Q: The target is a DUF3081 family protein from Ferrimonas: MKNRLDVRMALRICDKTTRYGEKAGESYHLHGVTVEPLVDGYSVAVQDAQSKLLLQFHNRYQLDSEDEQAMTQFLQRLEWIDQHY

The starting minibinder is: HLSPRSRRKERRFLRELREILEKVLEGKGPALELAREFRSLAARVRREAPELEDVYEIVQFAADVMEELPNNEELQHYFARAFLKVVDEMLAQ

Backbone model:
């Protein structure tokens, strides 16, 4: 169950959330997911209430979640967006 | 830490990467043709300077961005500017 993130899917989520989501300030919101290109100019944050994925260049990321259930729910939410938009 | 020879190769490939990134910012697509330019550059880095792992990974990720975001110029430009900052930092070392 390690390396559970498909980085290319995460890029598609950024695309779909920014194109179909609702903008509020610097953030885009779609189906409980928030995407925010950060002001540092290096990162895009993808998150829900309990989990945060920080996409960085060099195909690197940081993924933090409150617990395993929150992680699973977060990834399922991303997969749902990827499949339905 | 790179040898002087590897550092010269690194600078050469970084300048080539910069050229492709500038095409992204200038809208000189299509995005999938630019992705192929990045992939071709990555193949040359792997063949000619396999020790340059960071350069290889950056070029591959740039190609991934163009392939997954072909109709999202805003994110293409965001990532291209981020890559250019990294390229400039690496050239300044």
């Amino acid at each position: 169950m390690k390396n559970r993130l498909d980085v290319r899917m995460a890029l598609r989520i950024c695309d779909k959330t920014t194109r179909y989501g609702e903008k509020a300030g610097e953030s885009y919101h779609l189906h409980g997911v928030t995407v925010e290109p950060l002001v540092d100019g290096y990162s895009v944050a993808v998150q829900d209430a309990q989990s945060k994925l920080l996409l960085q260049f060099h195909n690197r990321y940081q993924l933090d979640s409150e617990d395993e259930q929150a992680m699973t729910q977060f990834l399922q939410r991303l997969e749902w967006i990827d499949q339905h938009y | 830490h790179l040898s002087p020879r590897s550092r010269r190769k690194e600078r050469r490939f970084l300048r080539e990467l910069r050229e492709i990134l500038e095409k992204v910012l200038e809208g000189k697509g299509p995005a999938l043709e630019l992705a192929r330019e990045f992939r071709s550059l990555a193949a040359r880095v792997r063949r000619e300077a396999p020790e340059l792992e960071d350069v290889y990974e950056i070029v591959q990720f740039a190609a991934d961005v163009m392939e997954e975001l072909p109709n999202n110029e805003e994110l293409q430009h965001y990532f291209a500017r981020a890559f250019l900052k990294v390229v400039d930092e690496m050239l300044a070392q």

A: All structures and binding effects here are computed predictions, not measurements.

Q: In helix 4 of the binder, K85 packs on the target's Y42. What does K85→F do?

A: The variant ranks worse. F85 still lies against Y42 and the binder's A82 joins it, but the binder's V86 and E89 lose their hold on that tyrosine. The ring may disturb its neighbours.

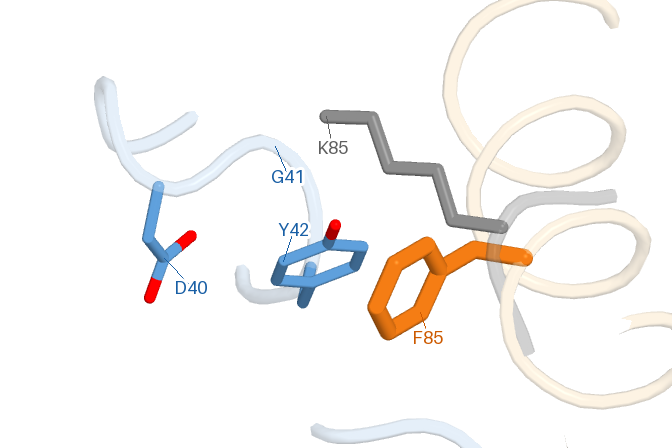
K85→F near target D40, G41 and Y42, with the old side chain gray, the new one orange and target residues blue. Each close-up shows one of several predicted models, with close polar atoms joined by dashes; the text follows the consensus of the predictions, so the two can differ.

Q: What about K85→L, replacing the same contact with target Y42?

A: The modelled interaction gets weaker. Leucine only grazes the target's G41, and is probably too short to cover Y42 as lysine does.

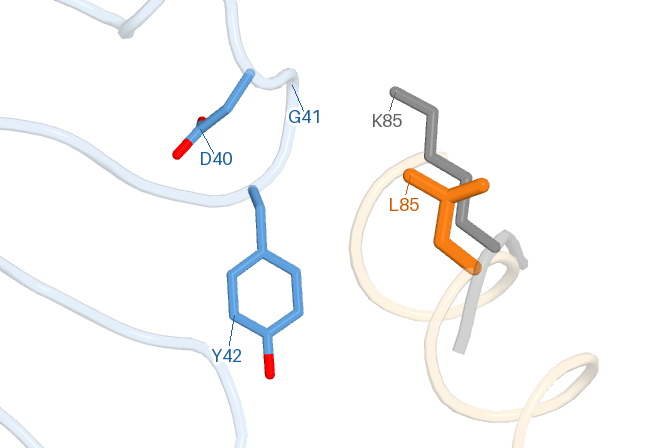
K85→L beside target D40, G41 and Y42.

Q: The binder's E67, in helix 3, forms a salt bridge with target R8. How does E67→N fare?

A: It ranks about the same. N67 has no lasting target contact, and the binder's E68 also loses its bridge to R8. Gains elsewhere may compensate, including a bridge from binder E57 to target R60 and less crowding of positive charge between binder R39 and target R8.

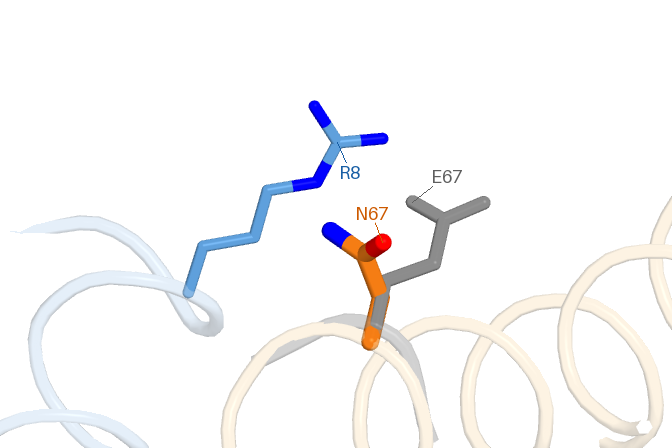
E67→N with target R8.

Q: A82, in the binder's helix 4, just brushes target G41, Y42 and F57. What happens with A82→Y?

A: Predicted binding weakens. Tyrosine packs on those residues, but the binder's Y78 loses its hydrogen bond to the Y42 backbone, and K85 comes off Y42. The added bulk seems to displace useful contacts.

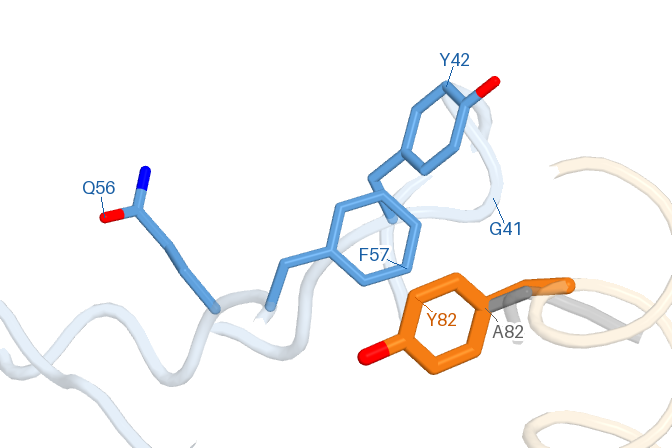
A82→Y among target G41, Y42, Q56 and F57.

Q: Binder E68, in helix 3, packs on target R8, L11 and R12 and forms salt bridges with the arginines. And E68→W?

A: This ranks far worse, and the binder cannot be placed on the target with confidence. New contacts are therefore unknown, though lost charge pairing and excess bulk are both plausible causes.

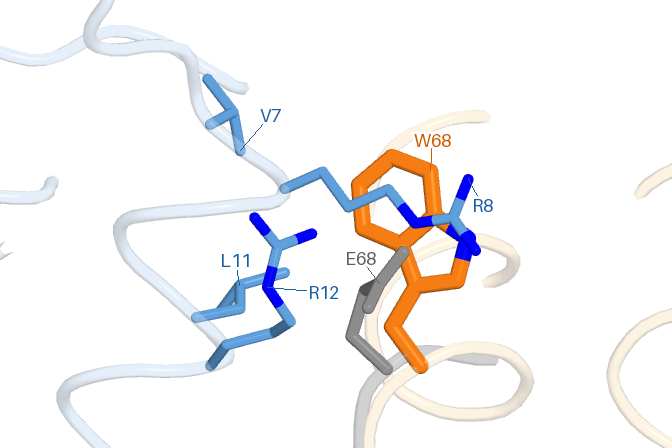
E68→W near target V7, R8, L11 and R12.

Q: V65, in the binder's helix 3, rests on target L11. Does V65→T matter?

A: The ranking hardly moves. Threonine also rests on L11, and its similar branched shape probably makes the added hydroxyl tolerable.

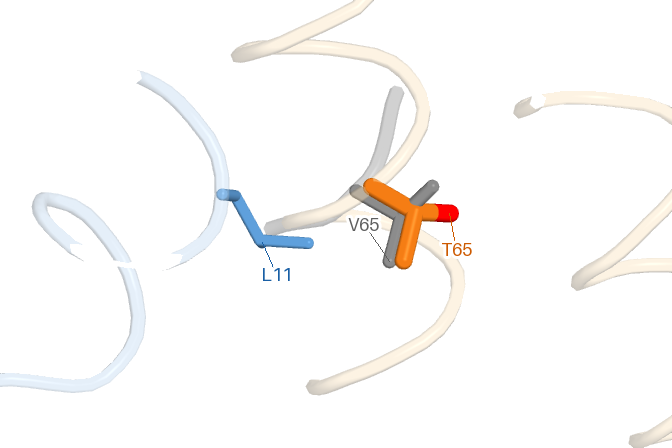
V65→T beside target L11.

Q: Binder D54, also in helix 3, makes only glancing contact with target H58. What comes of D54→E?

A: The modelled interaction stays about level. The longer glutamate hydrogen-bonds to H58, but a bond at the edge of the interface may gain little over bonding to water.

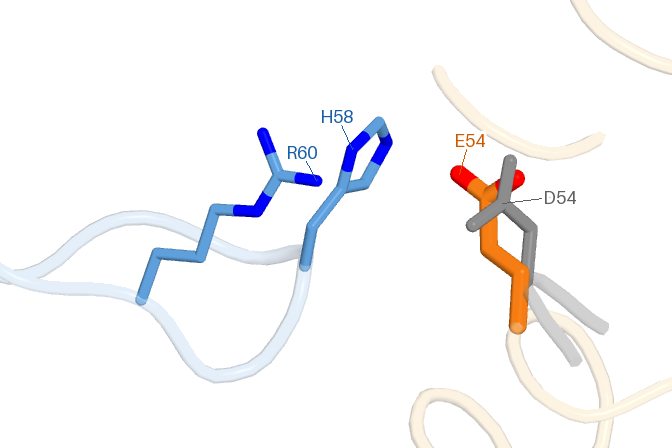
D54→E with target H58 and R60.

Q: Back at binder A82, lightly touching target G41, Y42 and F57, how does A82→H do?

A: It ranks worse. Histidine hydrogen-bonds to the G41 backbone and packs on G41 and F57. Meanwhile binder Y78 loses its packing on target G41 and S43 and its bond to the Y42 backbone, again suggesting crowding.

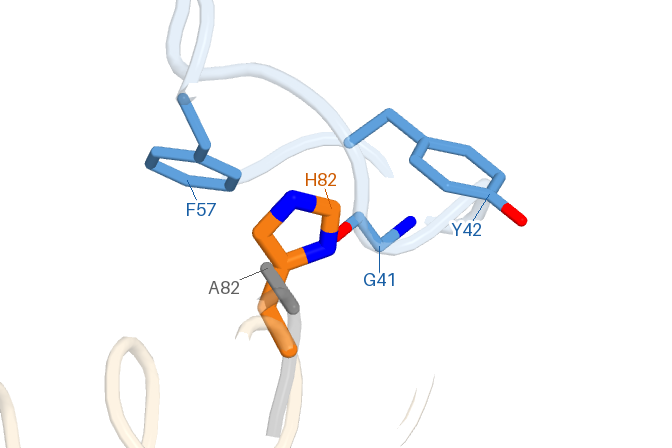
A82→H near target G41, Y42 and F57.

Q: D54→K reverses the charge of the binder residue that grazes target H58. What follows?

A: There is no appreciable shift in rank. Lysine finds no stable partner on the target. With either charge tolerated, this position appears to contribute little.

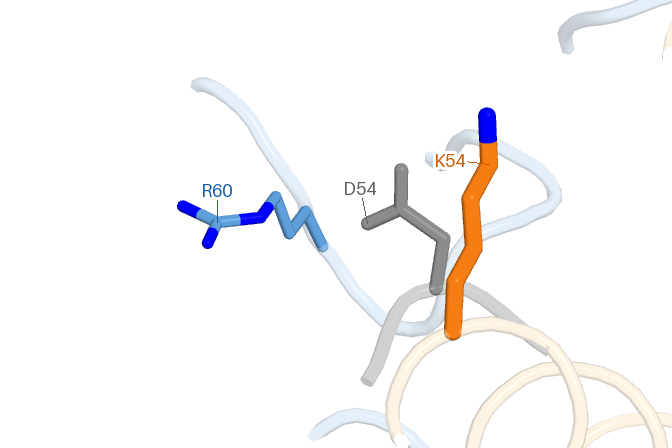
D54→K with target R60.

Q: In helix 4, binder V86 packs on target Y42 and F57. What about V86→I?

A: Predicted binding is essentially unchanged. Isoleucine keeps those contacts, while binder I58 leaves target H58. The extra carbon seems to fit without adding much.

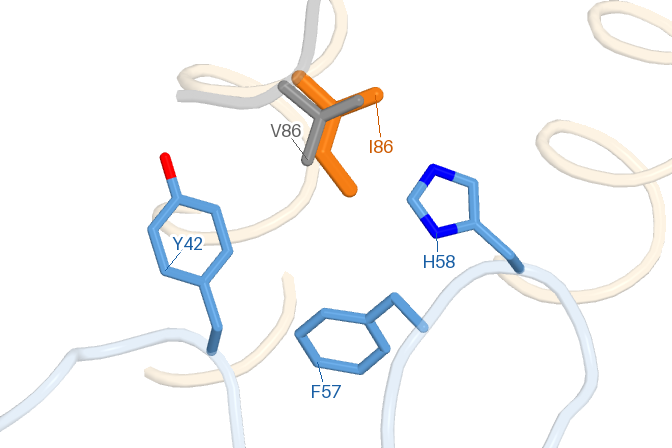
V86→I beside target Y42, F57 and H58.

Q: N72, in the binder loop before helix 4, hydrogen-bonds to target D15 and T18. What is the effect of N72→Q?

A: The modelled interaction weakens. Glutamine keeps those bonds and adds packing and a backbone bond to D15, while binder L69 reaches target C14. However, binder E74 loses its bond to target Y28, and binder L75 leaves C14. The longer side chain may shift the start of helix 4.

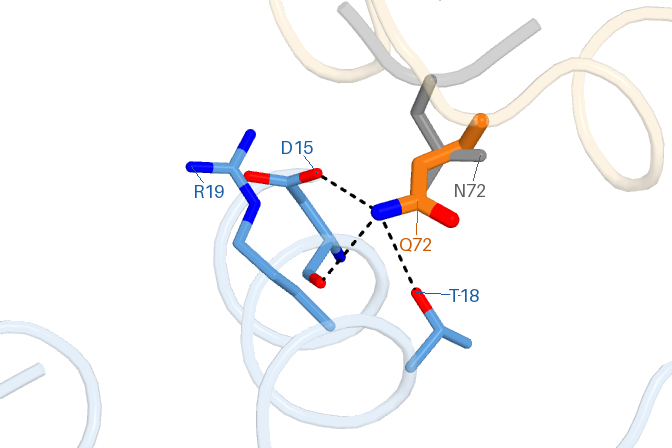
N72→Q near target D15, T18 and R19.

Q: Binder F83, in helix 4, packs on target F57. How does F83→L turn out?

A: It ranks better and becomes the working design. Leucine still meets F57, and binder A82 now packs on target Y42, although binder I58 and F61 lose contact with target H58 and N59, respectively. A smaller hydrophobe may let the helix settle better, but the contacts alone do not clearly explain the gain.

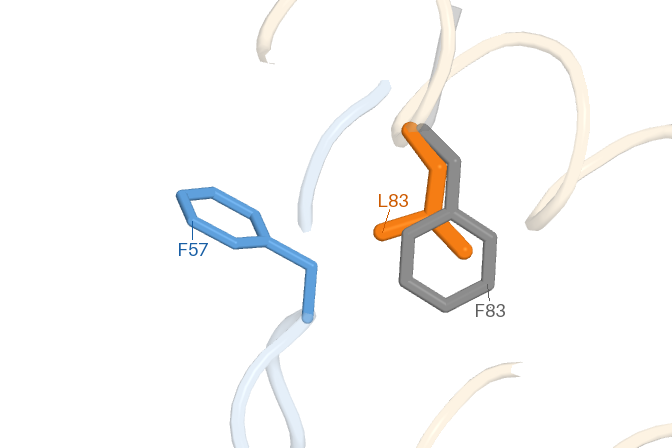
F83→L beside target F57.

Q: With binder A82 now packing on target Y42, what does A82→W do?

A: Predicted binding gets far weaker. Tryptophan spreads over target Y42, S43, Q56 and F57 and bonds to the Y42 backbone. Binder Y78 loses its own bond there and its packing on S43, and binder L83 leaves F57. Every ring tried at position 82 disrupts Y78, so a small residue seems to fit best.

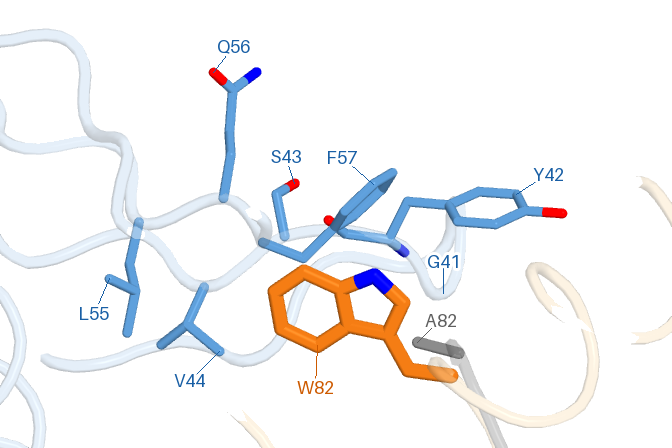
A82→W among target G41, Y42, S43, V44, L55, Q56 and F57.

Q: Binder K85 still lies against target Y42. And K85→R?

A: This variant is roughly even with the working design, so lysine stays. Arginine keeps the Y42 contact, packs on target G41 and bonds to its backbone. Given the phenylalanine and leucine results, a long, flexible, positive side chain appears to suit this spot.

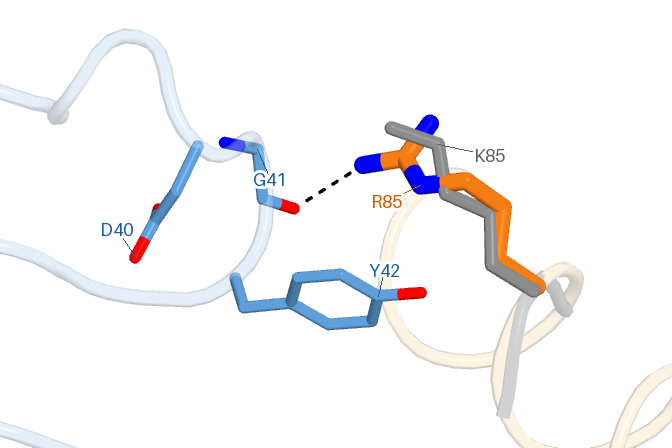
K85→R beside target D40, G41 and Y42.

Q: In helix 3, binder D64 packs on target R8 and forms a salt bridge with it. What happens with D64→K?

A: The modelled interaction gets stronger, and this change joins F83→L in the working design. Lysine gives up the bridge but still packs on R8, and it packs on and hydrogen-bonds to target N59. Binder E57 also bonds to N59, and binder F61 gains target L55 and N59. These contacts probably outweigh the lost bridge, especially as binder E67 and E68 still pair with R8.

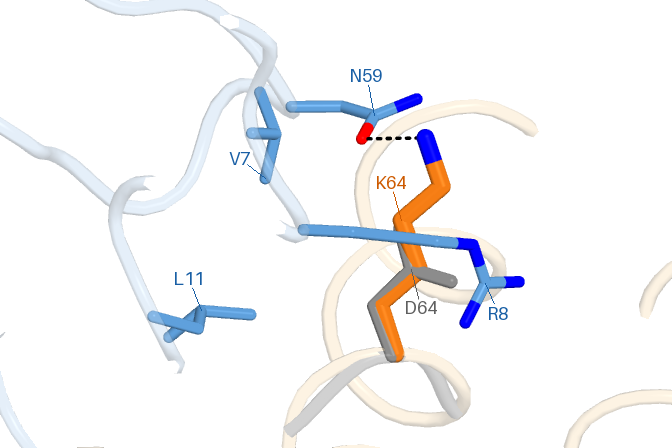
D64→K near target V7, R8, L11 and N59.

Q: Binder F61, in helix 3, packs on target V7, L11, L55, Q56, F57 and N59. How does F61→E fare?

A: It ranks far worse. Glutamate packs on target F57 and H58 and bonds to the backbone of H58 and N59, but abandons V7, L11 and L55. Polar bonds apparently cannot replace a ring covering that hydrophobic patch.

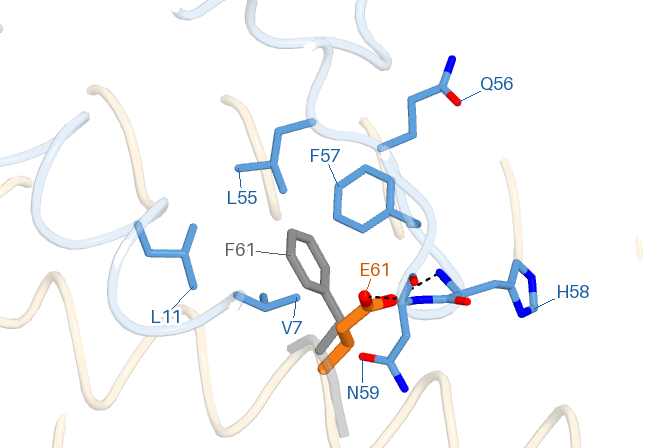
F61→E among target V7, L11, L55, Q56, F57, H58 and N59.

Q: What about F61→W, replacing the phenylalanine on that same patch?

A: The result is a weaker modelled interaction. Tryptophan keeps most of the contacts but misses target L55, and binder E68 stops packing on target R12. The larger ring probably fits less snugly.

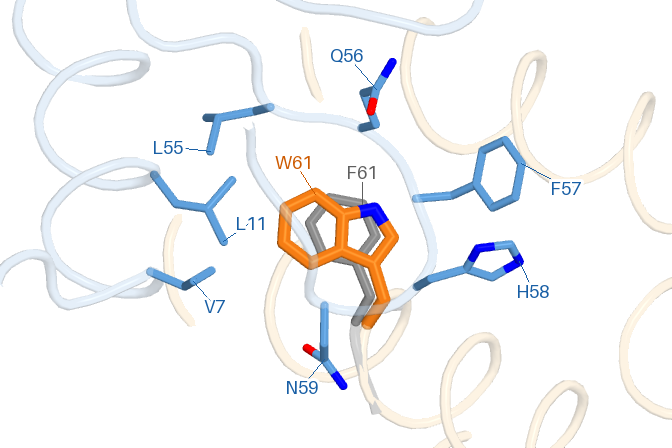
F61→W among target V7, L11, L55, Q56, F57, H58 and N59.

Q: Which design is best overall?

A: The one carrying F83→L and D64→K. It ranks far better than the start, and its interface is predicted with confidence: HLSPRSRRKERRFLRELREILEKVLEGKGPALELAREFRSLAARVRREAPELEDVYEIVQFAAKVMEELPNNEELQHYFARALLKVVDEMLAQ

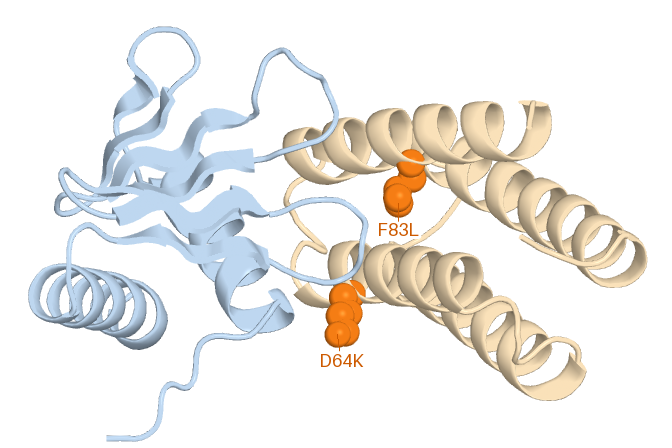
The final complex, with the target pale blue, the binder pale orange and the changed side chains as orange spheres.

Q: What does this target want from a binder?

A: The predictions favor a hydrophobic centre, with phenylalanine at binder position 61 covering target V7, L11, L55 and F57. Binder V65 and F79 add packing on L11, while target F57 takes leucine at 83 and valine or isoleucine at 86.

Around that centre, they favor glutamate at 68 for target R8 and R12, lysine at 64 reaching target N59, and asparagine at 72 for target D15 and T18. Binder Y78, never itself varied, appears to anchor the target loop from L38 to S43, helped by a small alanine at 82 and lysine or arginine at 85. Positions 54, 65 and 67 tolerate the changes tried.

They disfavor rings at 82, tryptophan at 61 or 68, glutamate at 61, glutamine at 72, and phenylalanine or leucine at 85. Here, a side chain that adds contacts of its own often ranks worse when its neighbours lose theirs.